Side-chain replacements in a minibinder against a Photobacterium SH3 domain

A tryptophan on a β-strand, among other aromatic residues and several glutamates, marked the binding site on the SH3 domain-containing protein of Photobacterium ganghwense. All structures were computed, and every effect was inferred by comparing predicted interfaces rather than measured.

Target sequence: MKLYKVTRQHRSEYPHPIHFAKGATLFVGEEYQGQEEWHNWFYCRTEDGAAGWVPEQIFKRITNDTAIALKSYTARELNVDEGDTLYGSTRMNGWIWCEFPNCSNKVETSGWVPIDNLTDACTLTQC

Starting 78-residue binder: MLSAEEVVKILKEAPYYSSDKYKEFVEILLKMVEKGNSTEEVLKEAEKIAKERSGQLYMSETQAIKKVKEKLKKEENQ

Modelled complex:
């Protein structure tokens, strides 16, 4: 885990992010073809109908269009304000899984945050 | 050459059209078509909107625009 400071606020614009447990069946659709170097995202659906973009490392294909989840995943994004301090762990395709150090003041305490909205916190006394 | 109406049709056919936020994106562009905006004007606004998004919605809108542009290129080469 590393300590990050939020340099620009982030707000989730997707109210129903896809989520699933390890071992879930996924229906795998098209690959993201945007100009970012996020080439390994696929538009997936769960058996209960949730849909969203999922990184390839999360699943293993069984057929051309089905897969099994190798690990639990959620596309939930964390709402953060400029000046917030977060613990960051897994980095995935321009995003970091972050947690608030103190969760008592927030509705959501963990989720994905864009790397571009963060900077490494070098010390608690940094400007 | 794709008409502005055909652009909106392609956007509605995308699998992301089940999302309320993606539907809002398409509705904005449909209103431009109804006002008589050109295909170029509609696509420019679509790109502007998509660049202001993040996360899942950014990816969906960006991918949809790419599909439209690829279709436009194919028709130019026929």
């Amino acid at each position: 885990m590393k300590l990050y400071k939020v340099t620009r606020q982030h707000r989730s614009e997707y109210p129903h992010p896809i989520h699933f447990a390890k071992g879930a069946t996924l229906f795998v659709g098209e690959e993201y073809q945007g100009q970012e170097e996020w080439h390994n995202w696929f538009y997936c659906r769960t058996e209960d109908g949730a849909a969203g973009w999922v990184p390839e490392q999360i699943f293993k294909r069984i057929t051309n269009d089905t897969a099994i989840a190798l690990k639990s995943y959620t596309a939930r994004e964390l709402n953060v304000d400029e000046g917030d301090t977060l613990y960051g762990s897994t980095r995935m395709n321009g995003w970091i899984w972050c947690e608030f150090p103190n969760c008592s003041n927030k509705v959501e305490t963990s989720g994905w945050v864009p790397i571009d909205n963060l900077t490494d916190a070098c010390t608690l006394t940094q400007c | 050459m794709l008409s502005a109406e055909e652009v909106v049709k392609i956007l509605k056919e995308a699998p992301y059209y089940s999302s309320d936020k993606y539907k809002e994106f398409v509705e904005i562009l449909l209103k431009m078509v109804e006002k008589g905006n050109s295909t170029e004007e509609v696509l420019k606004e679509a790109e502007k909107i998509a660049k202001e998004r993040s996360g899942q919605l950014y990816m969906s809108e960006t991918q949809a625009i790419k599909k439209v542009k690829e279709k436009l290129k194919k028709e130019e080469n026929q």

That tryptophan was the target's W53, distinct from the binder's R53. All replacements were in the binder, and each mutant was built on and compared with the template, the best design so far.

In R53K+Q63H, the original arginine had formed a salt bridge with target E13, while the glutamine had hydrogen-bonded to the backbone of target E31 and Q33 and lain against Y32, Q33 and W53. This sequence was predicted to bind far more loosely. K53 lost the bridge, and H63 exchanged the E31 bond for one to target E30, against which binder Y16 no longer packed. Either replacement could have been responsible.

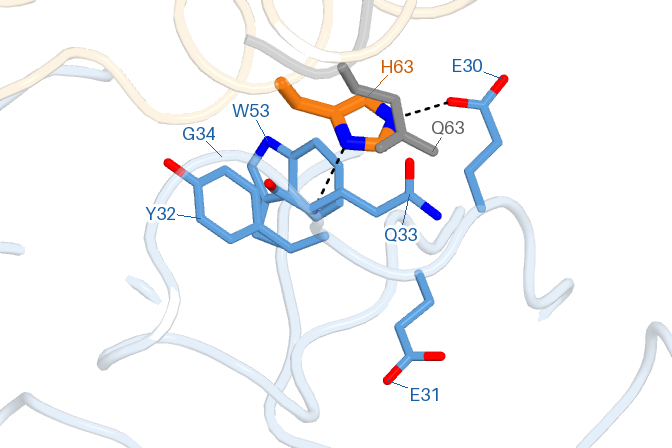
Q63H near target E30, Y32, Q33 and W53, with the old side chain gray, the new one orange and target residues blue. These views use one predicted model apiece and draw its polar contacts as dashes; some don't hold up in repeat predictions, and the text doesn't count them.

S54I+T62I+Q63E altered that glutamine, a serine whose backbone bonded to target E13, and a threonine resting on target Y32. By the model's reckoning, it was a much weaker binder. No reliable pose emerged, although a new carboxylate near target E30 might have been repelled.

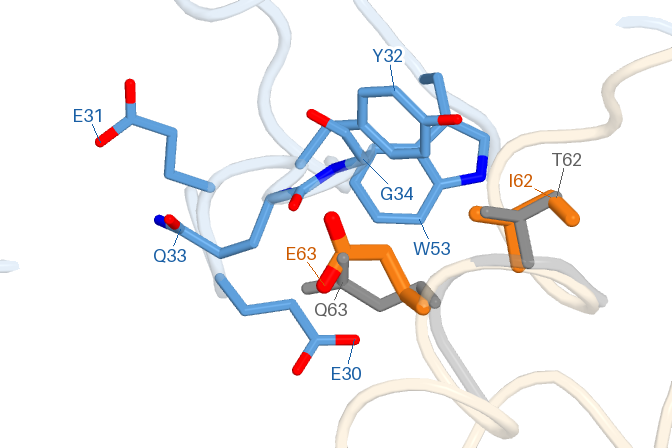
Q63E and T62I laid onto the template's pose, near target E30, Y32 and Q33.

E52R+Q63Y+K67H changed Q63 along with a glutamate grazing target E13 and a lysine salt-bridged to target E30. The modelled interface was far less stable. Y63 lay on target E30 and W53 without hydrogen bonds, and R52 and H67 found no steady partners, suggesting that bulk had not compensated for lost polar contacts.

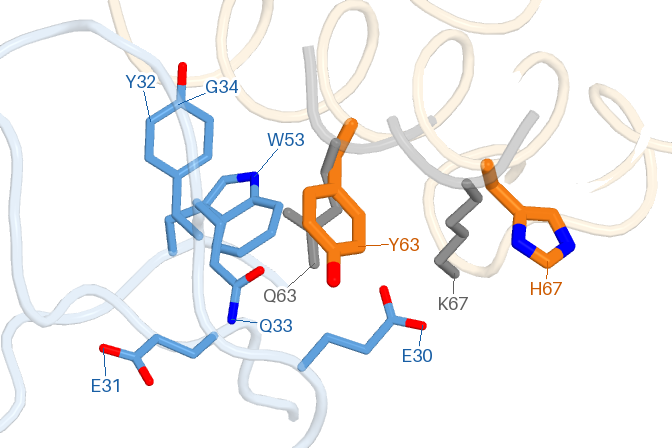
Q63Y and K67H near target E30, Q33 and W53.

R53K+S60N replaced the bridging arginine and a serine hydrogen-bonded to target W53. The sequence was predicted to bind more loosely. N60 kept that bond, but the bridge disappeared, and binder Q56 and Y58 lost some packing, which may have explained the decline.

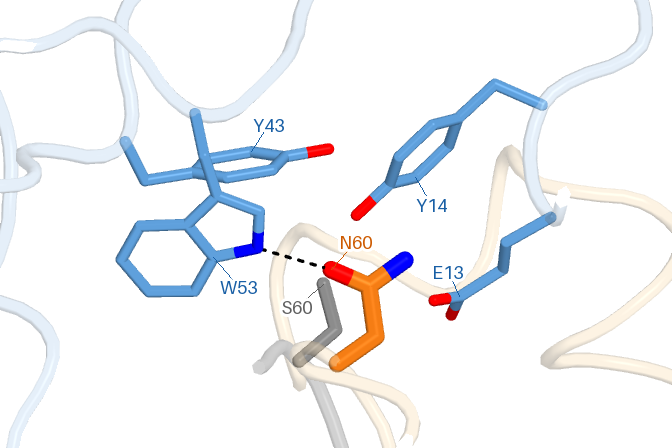
S60N near target Y14, Y43 and W53.

R53K+S60N+Q63H combined replacements at the residues contacting target E13, W53 and the E31–Q33 backbone. The model judged it a weaker binder. N60 and H63 bonded as before, while K53 lacked a partner and binder Y16 lost target E30. The decline was smaller than with R53K+Q63H, suggesting that N60 helped in this background.

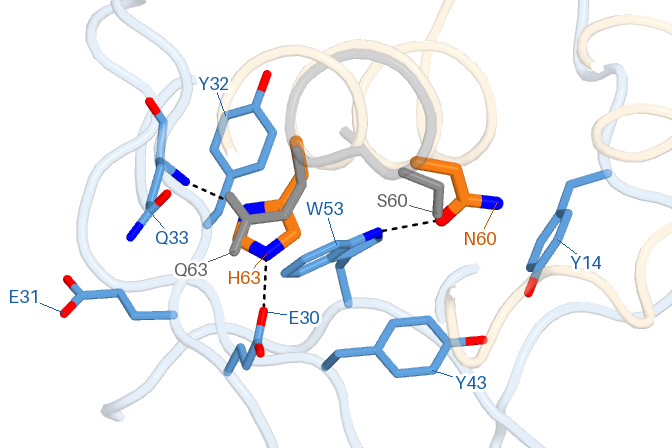
Q63H and S60N near target E30, Y32, Y43 and W53.

S19E+S60N+Q63H changed the same serine and glutamine, plus a loop serine that had rested on target Y14. The computed interface was more stable, and this mutant became the template. E19 only brushed target P15, N60 bonded to W53, and H63 bonded to E30 and the Q33 backbone. Binder S54 and Q56 gained hydrogen bonds to target R11 and E77, respectively. Relative to the preceding mutant, it both retained R53 and carried E19, so the credit could not be assigned.

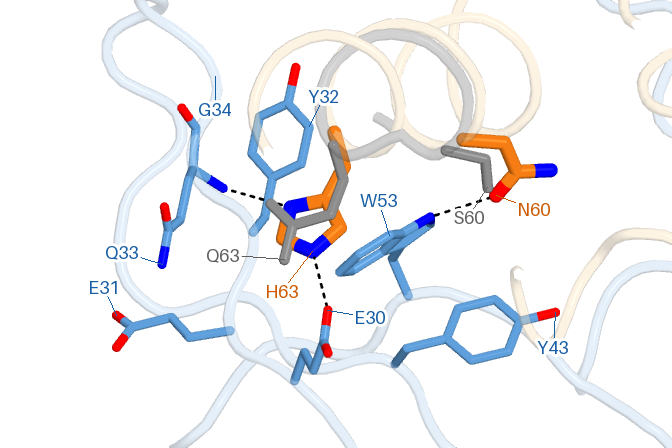
Q63H and S60N near target E30, Q33, Y43 and W53.

L57F+M59Q replaced a leucine lying on target E13 and Y14 and a methionine nestled among target Y32, W38, W41 and W53. The sequence was predicted to bind much more loosely. The pose shifted, with F57 reaching target W41, W95 and their neighbours, and Q59 retaining only Y32. A polar amide probably suited the aromatic cluster less well than a flexible, hydrophobic methionine.

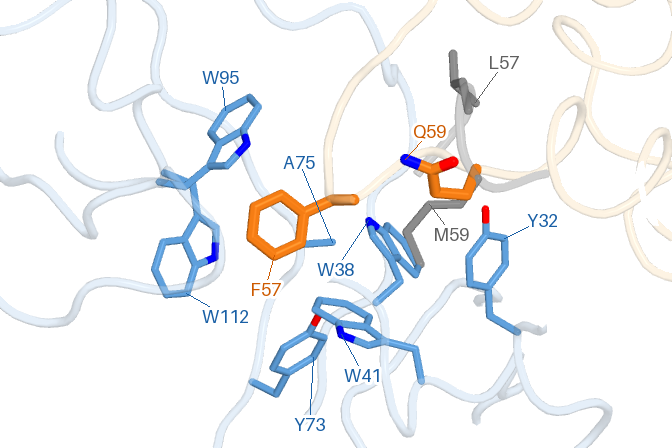
L57F and M59Q near target Y32, W38, W41 and W95, with the old binder laid onto the new pose.

Q56R+L57E altered that leucine and a glutamine that had packed against target Y14, G52 and W53 and bonded to the W53 backbone. By the model's reckoning, binding was far weaker. R56 moved toward target W41, Y73 and W95, while E57 sat close to target E13. Charge repulsion and the lost W53 bond were both plausible causes.

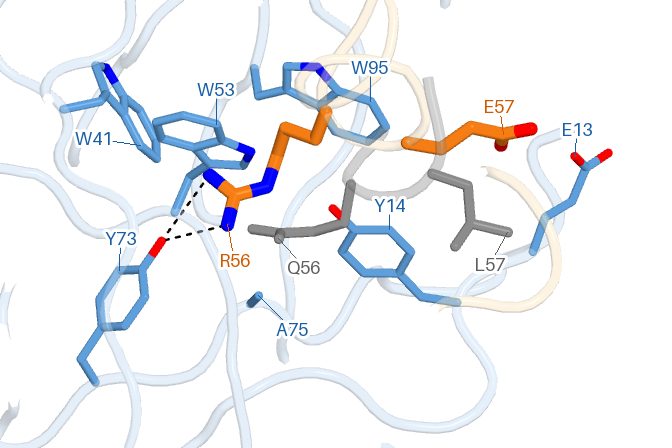
Q56R and L57E near target E13, Y14, W41 and W53.

Q56M+N60K replaced two amides that had each hydrogen-bonded to target W53. The predicted interface was much less stable. M56 packed widely and bonded through its backbone, whereas K60 merely lay against target Y43 and W53. The added packing apparently could not replace the side-chain hydrogen bonds.

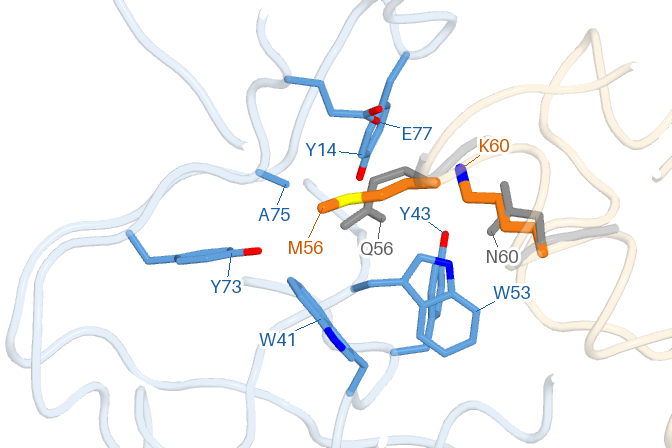
Q56M and N60K near target Y14, W41, Y43 and W53.

In Y58W+K66R+K67Q, the original tyrosine had bonded to target E36 and packed on W38, and the lysines had contacted target Q33 and E30, respectively. The sequence was expected to bind far more loosely. W58 touched only target Q35, and Q67 lost the salt bridge. R66 gained a bond to the target's Q33 backbone, which seemingly did not offset releasing two glutamates.

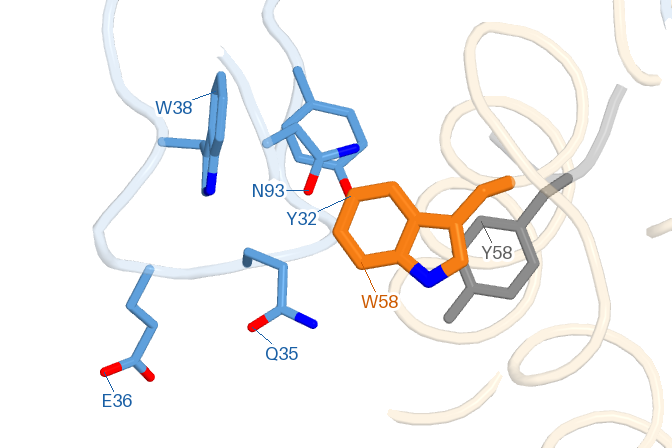
Y58W near target Q35, E36 and W38.

L57F+N60D+T62V changed residues that had contacted target E13 and Y14, W53, and Y32, respectively. The model rated it a much weaker binder. It yielded no trustworthy pose, so contacts could not explain the result, although both mutants containing F57 had now fared poorly.

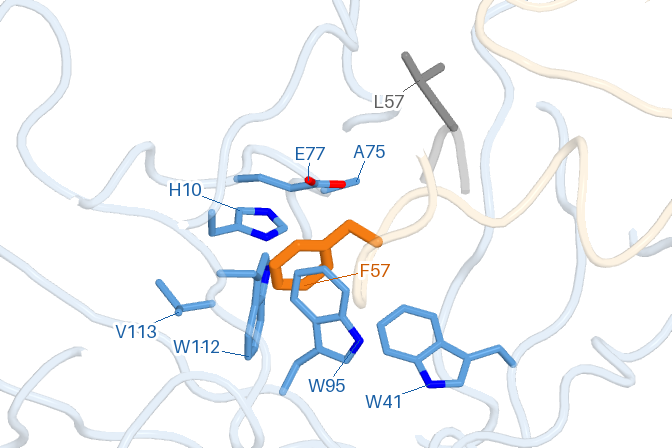
L57F laid onto the template's pose, near target W41, A75 and W95.

I49L+L72I exchanged two helical residues that had no steady contact with the target. The modelled interface was more stable, and both replacements entered the template. Neither new residue engaged the target, leaving the gain unexplained by contacts; altered packing within the binder was one possibility.

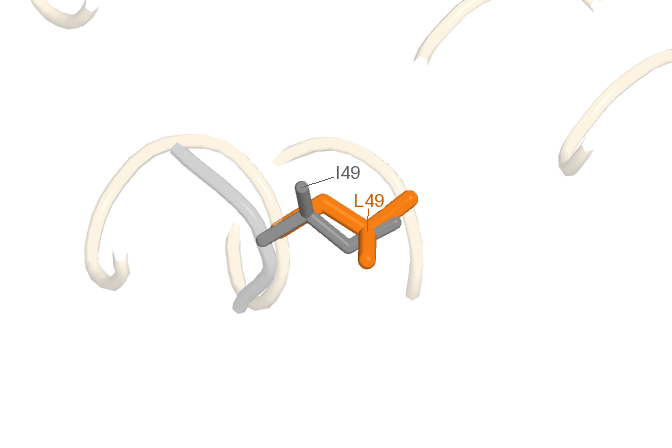
I49L, with no target residue near enough to be drawn.

K9E+R53K+K66S replaced a lysine without a target partner, the arginine bridging to target E13, and the lysine resting on target Q33. The sequence was predicted to bind more loosely. E9 made no steady contact, K53 only grazed E13, and S66 stayed on Q33 and bonded to its backbone. Removing two positive charges may have been unhelpful against this acidic site.

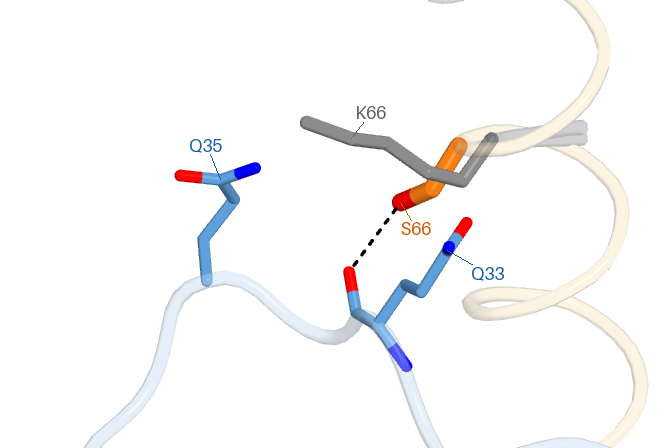
K66S near target Q33 and Q35.

K21R+H63F changed a lysine lying against target E13 and the histidine bonded to target E30 and Q33. By the model's reckoning, it was a weaker binder. R21 only skimmed target E13 and P15. F63 preserved the packing but, lacking polar side-chain atoms, lost both hydrogen bonds, the likelier cause.

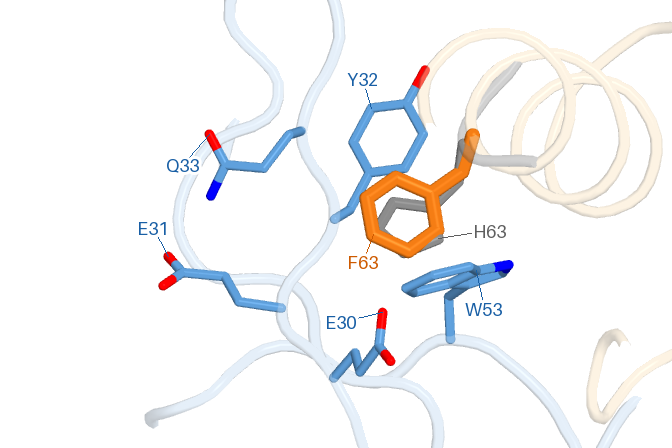
H63F near target E30, Y32, Q33 and W53.

E52K+R53K replaced a glutamate with no steady partner and the arginine paired with target E13. The computed interface was about as stable as before, and the template was retained. Neither lysine made a steady contact. The bridge therefore seemed dispensable here, unless the added positive charge at position 52 had compensated.

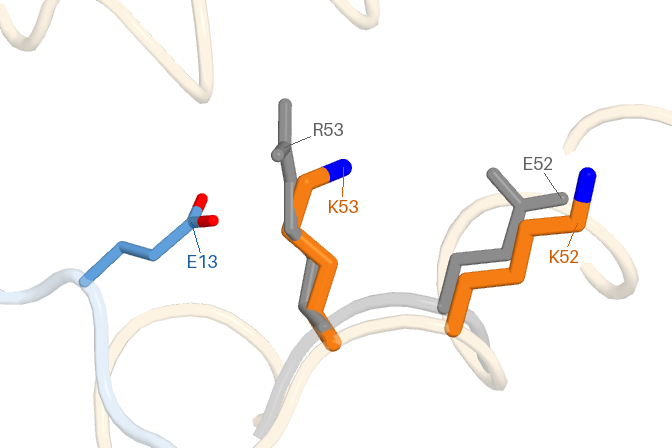
R53K and E52K near target E13.

K23R+R53K+K66S altered another lysine without a target partner, together with the residues contacting target E13 and Q33. The sequence was predicted to bind more loosely. R23 and K53 had no steady partners, S66 again bonded to the Q33 backbone, and binder Q56 lost its bond to target E77. Since R53K had been tolerated alongside E52K, suspicion fell on K66S, though it was never tested alone.

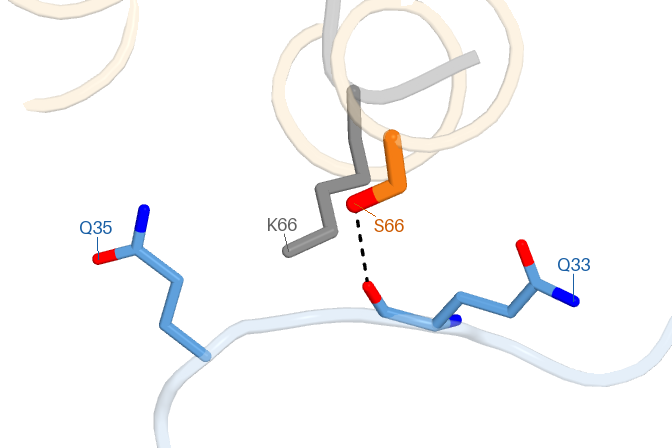
K66S beside target Q33 and Q35.

The best design carried S19E+I49L+S60N+Q63H+L72I. Its interface was modelled with confidence, and it was predicted to bind far better than the starting design.

Final sequence: MLSAEEVVKILKEAPYYSEDKYKEFVEILLKMVEKGNSTEEVLKEAEKLAKERSGQLYMNETHAIKKVKEKIKKEENQ

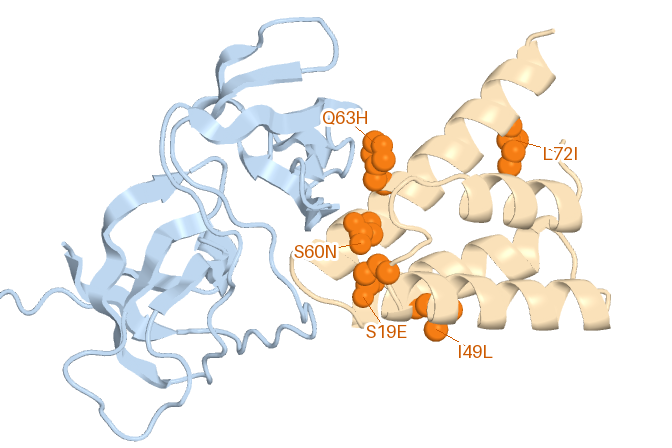
The final complex, with the target pale blue, the binder pale orange and side chains differing from the start shown as orange spheres.

Overall, the predictions favored an interface carried by the binder's fourth helix, although the replacements were always tested in groups. At its core, binder M59 supplied a hydrophobic chain to the target's aromatic cluster, while the neutral amides of Q56 and N60 hydrogen-bonded to target W53. Position 63 appeared to need both packing and hydrogen bonding, as histidine provided at target E30, Y32 and Q33. Around this core, the predictions favored tyrosine at 58 for target E36 and W38, leucine at 57 beside Y14, and lysines at 66 and 67 for Q33 and E30. Arginine at 53 paired with target E13 but was less clearly required. The predictions argued against acidic residues near the target's glutamates, charge at 56 or 60, larger rings at 57 or 58, a polar residue at 59, and trading hydrogen bonds for bulk.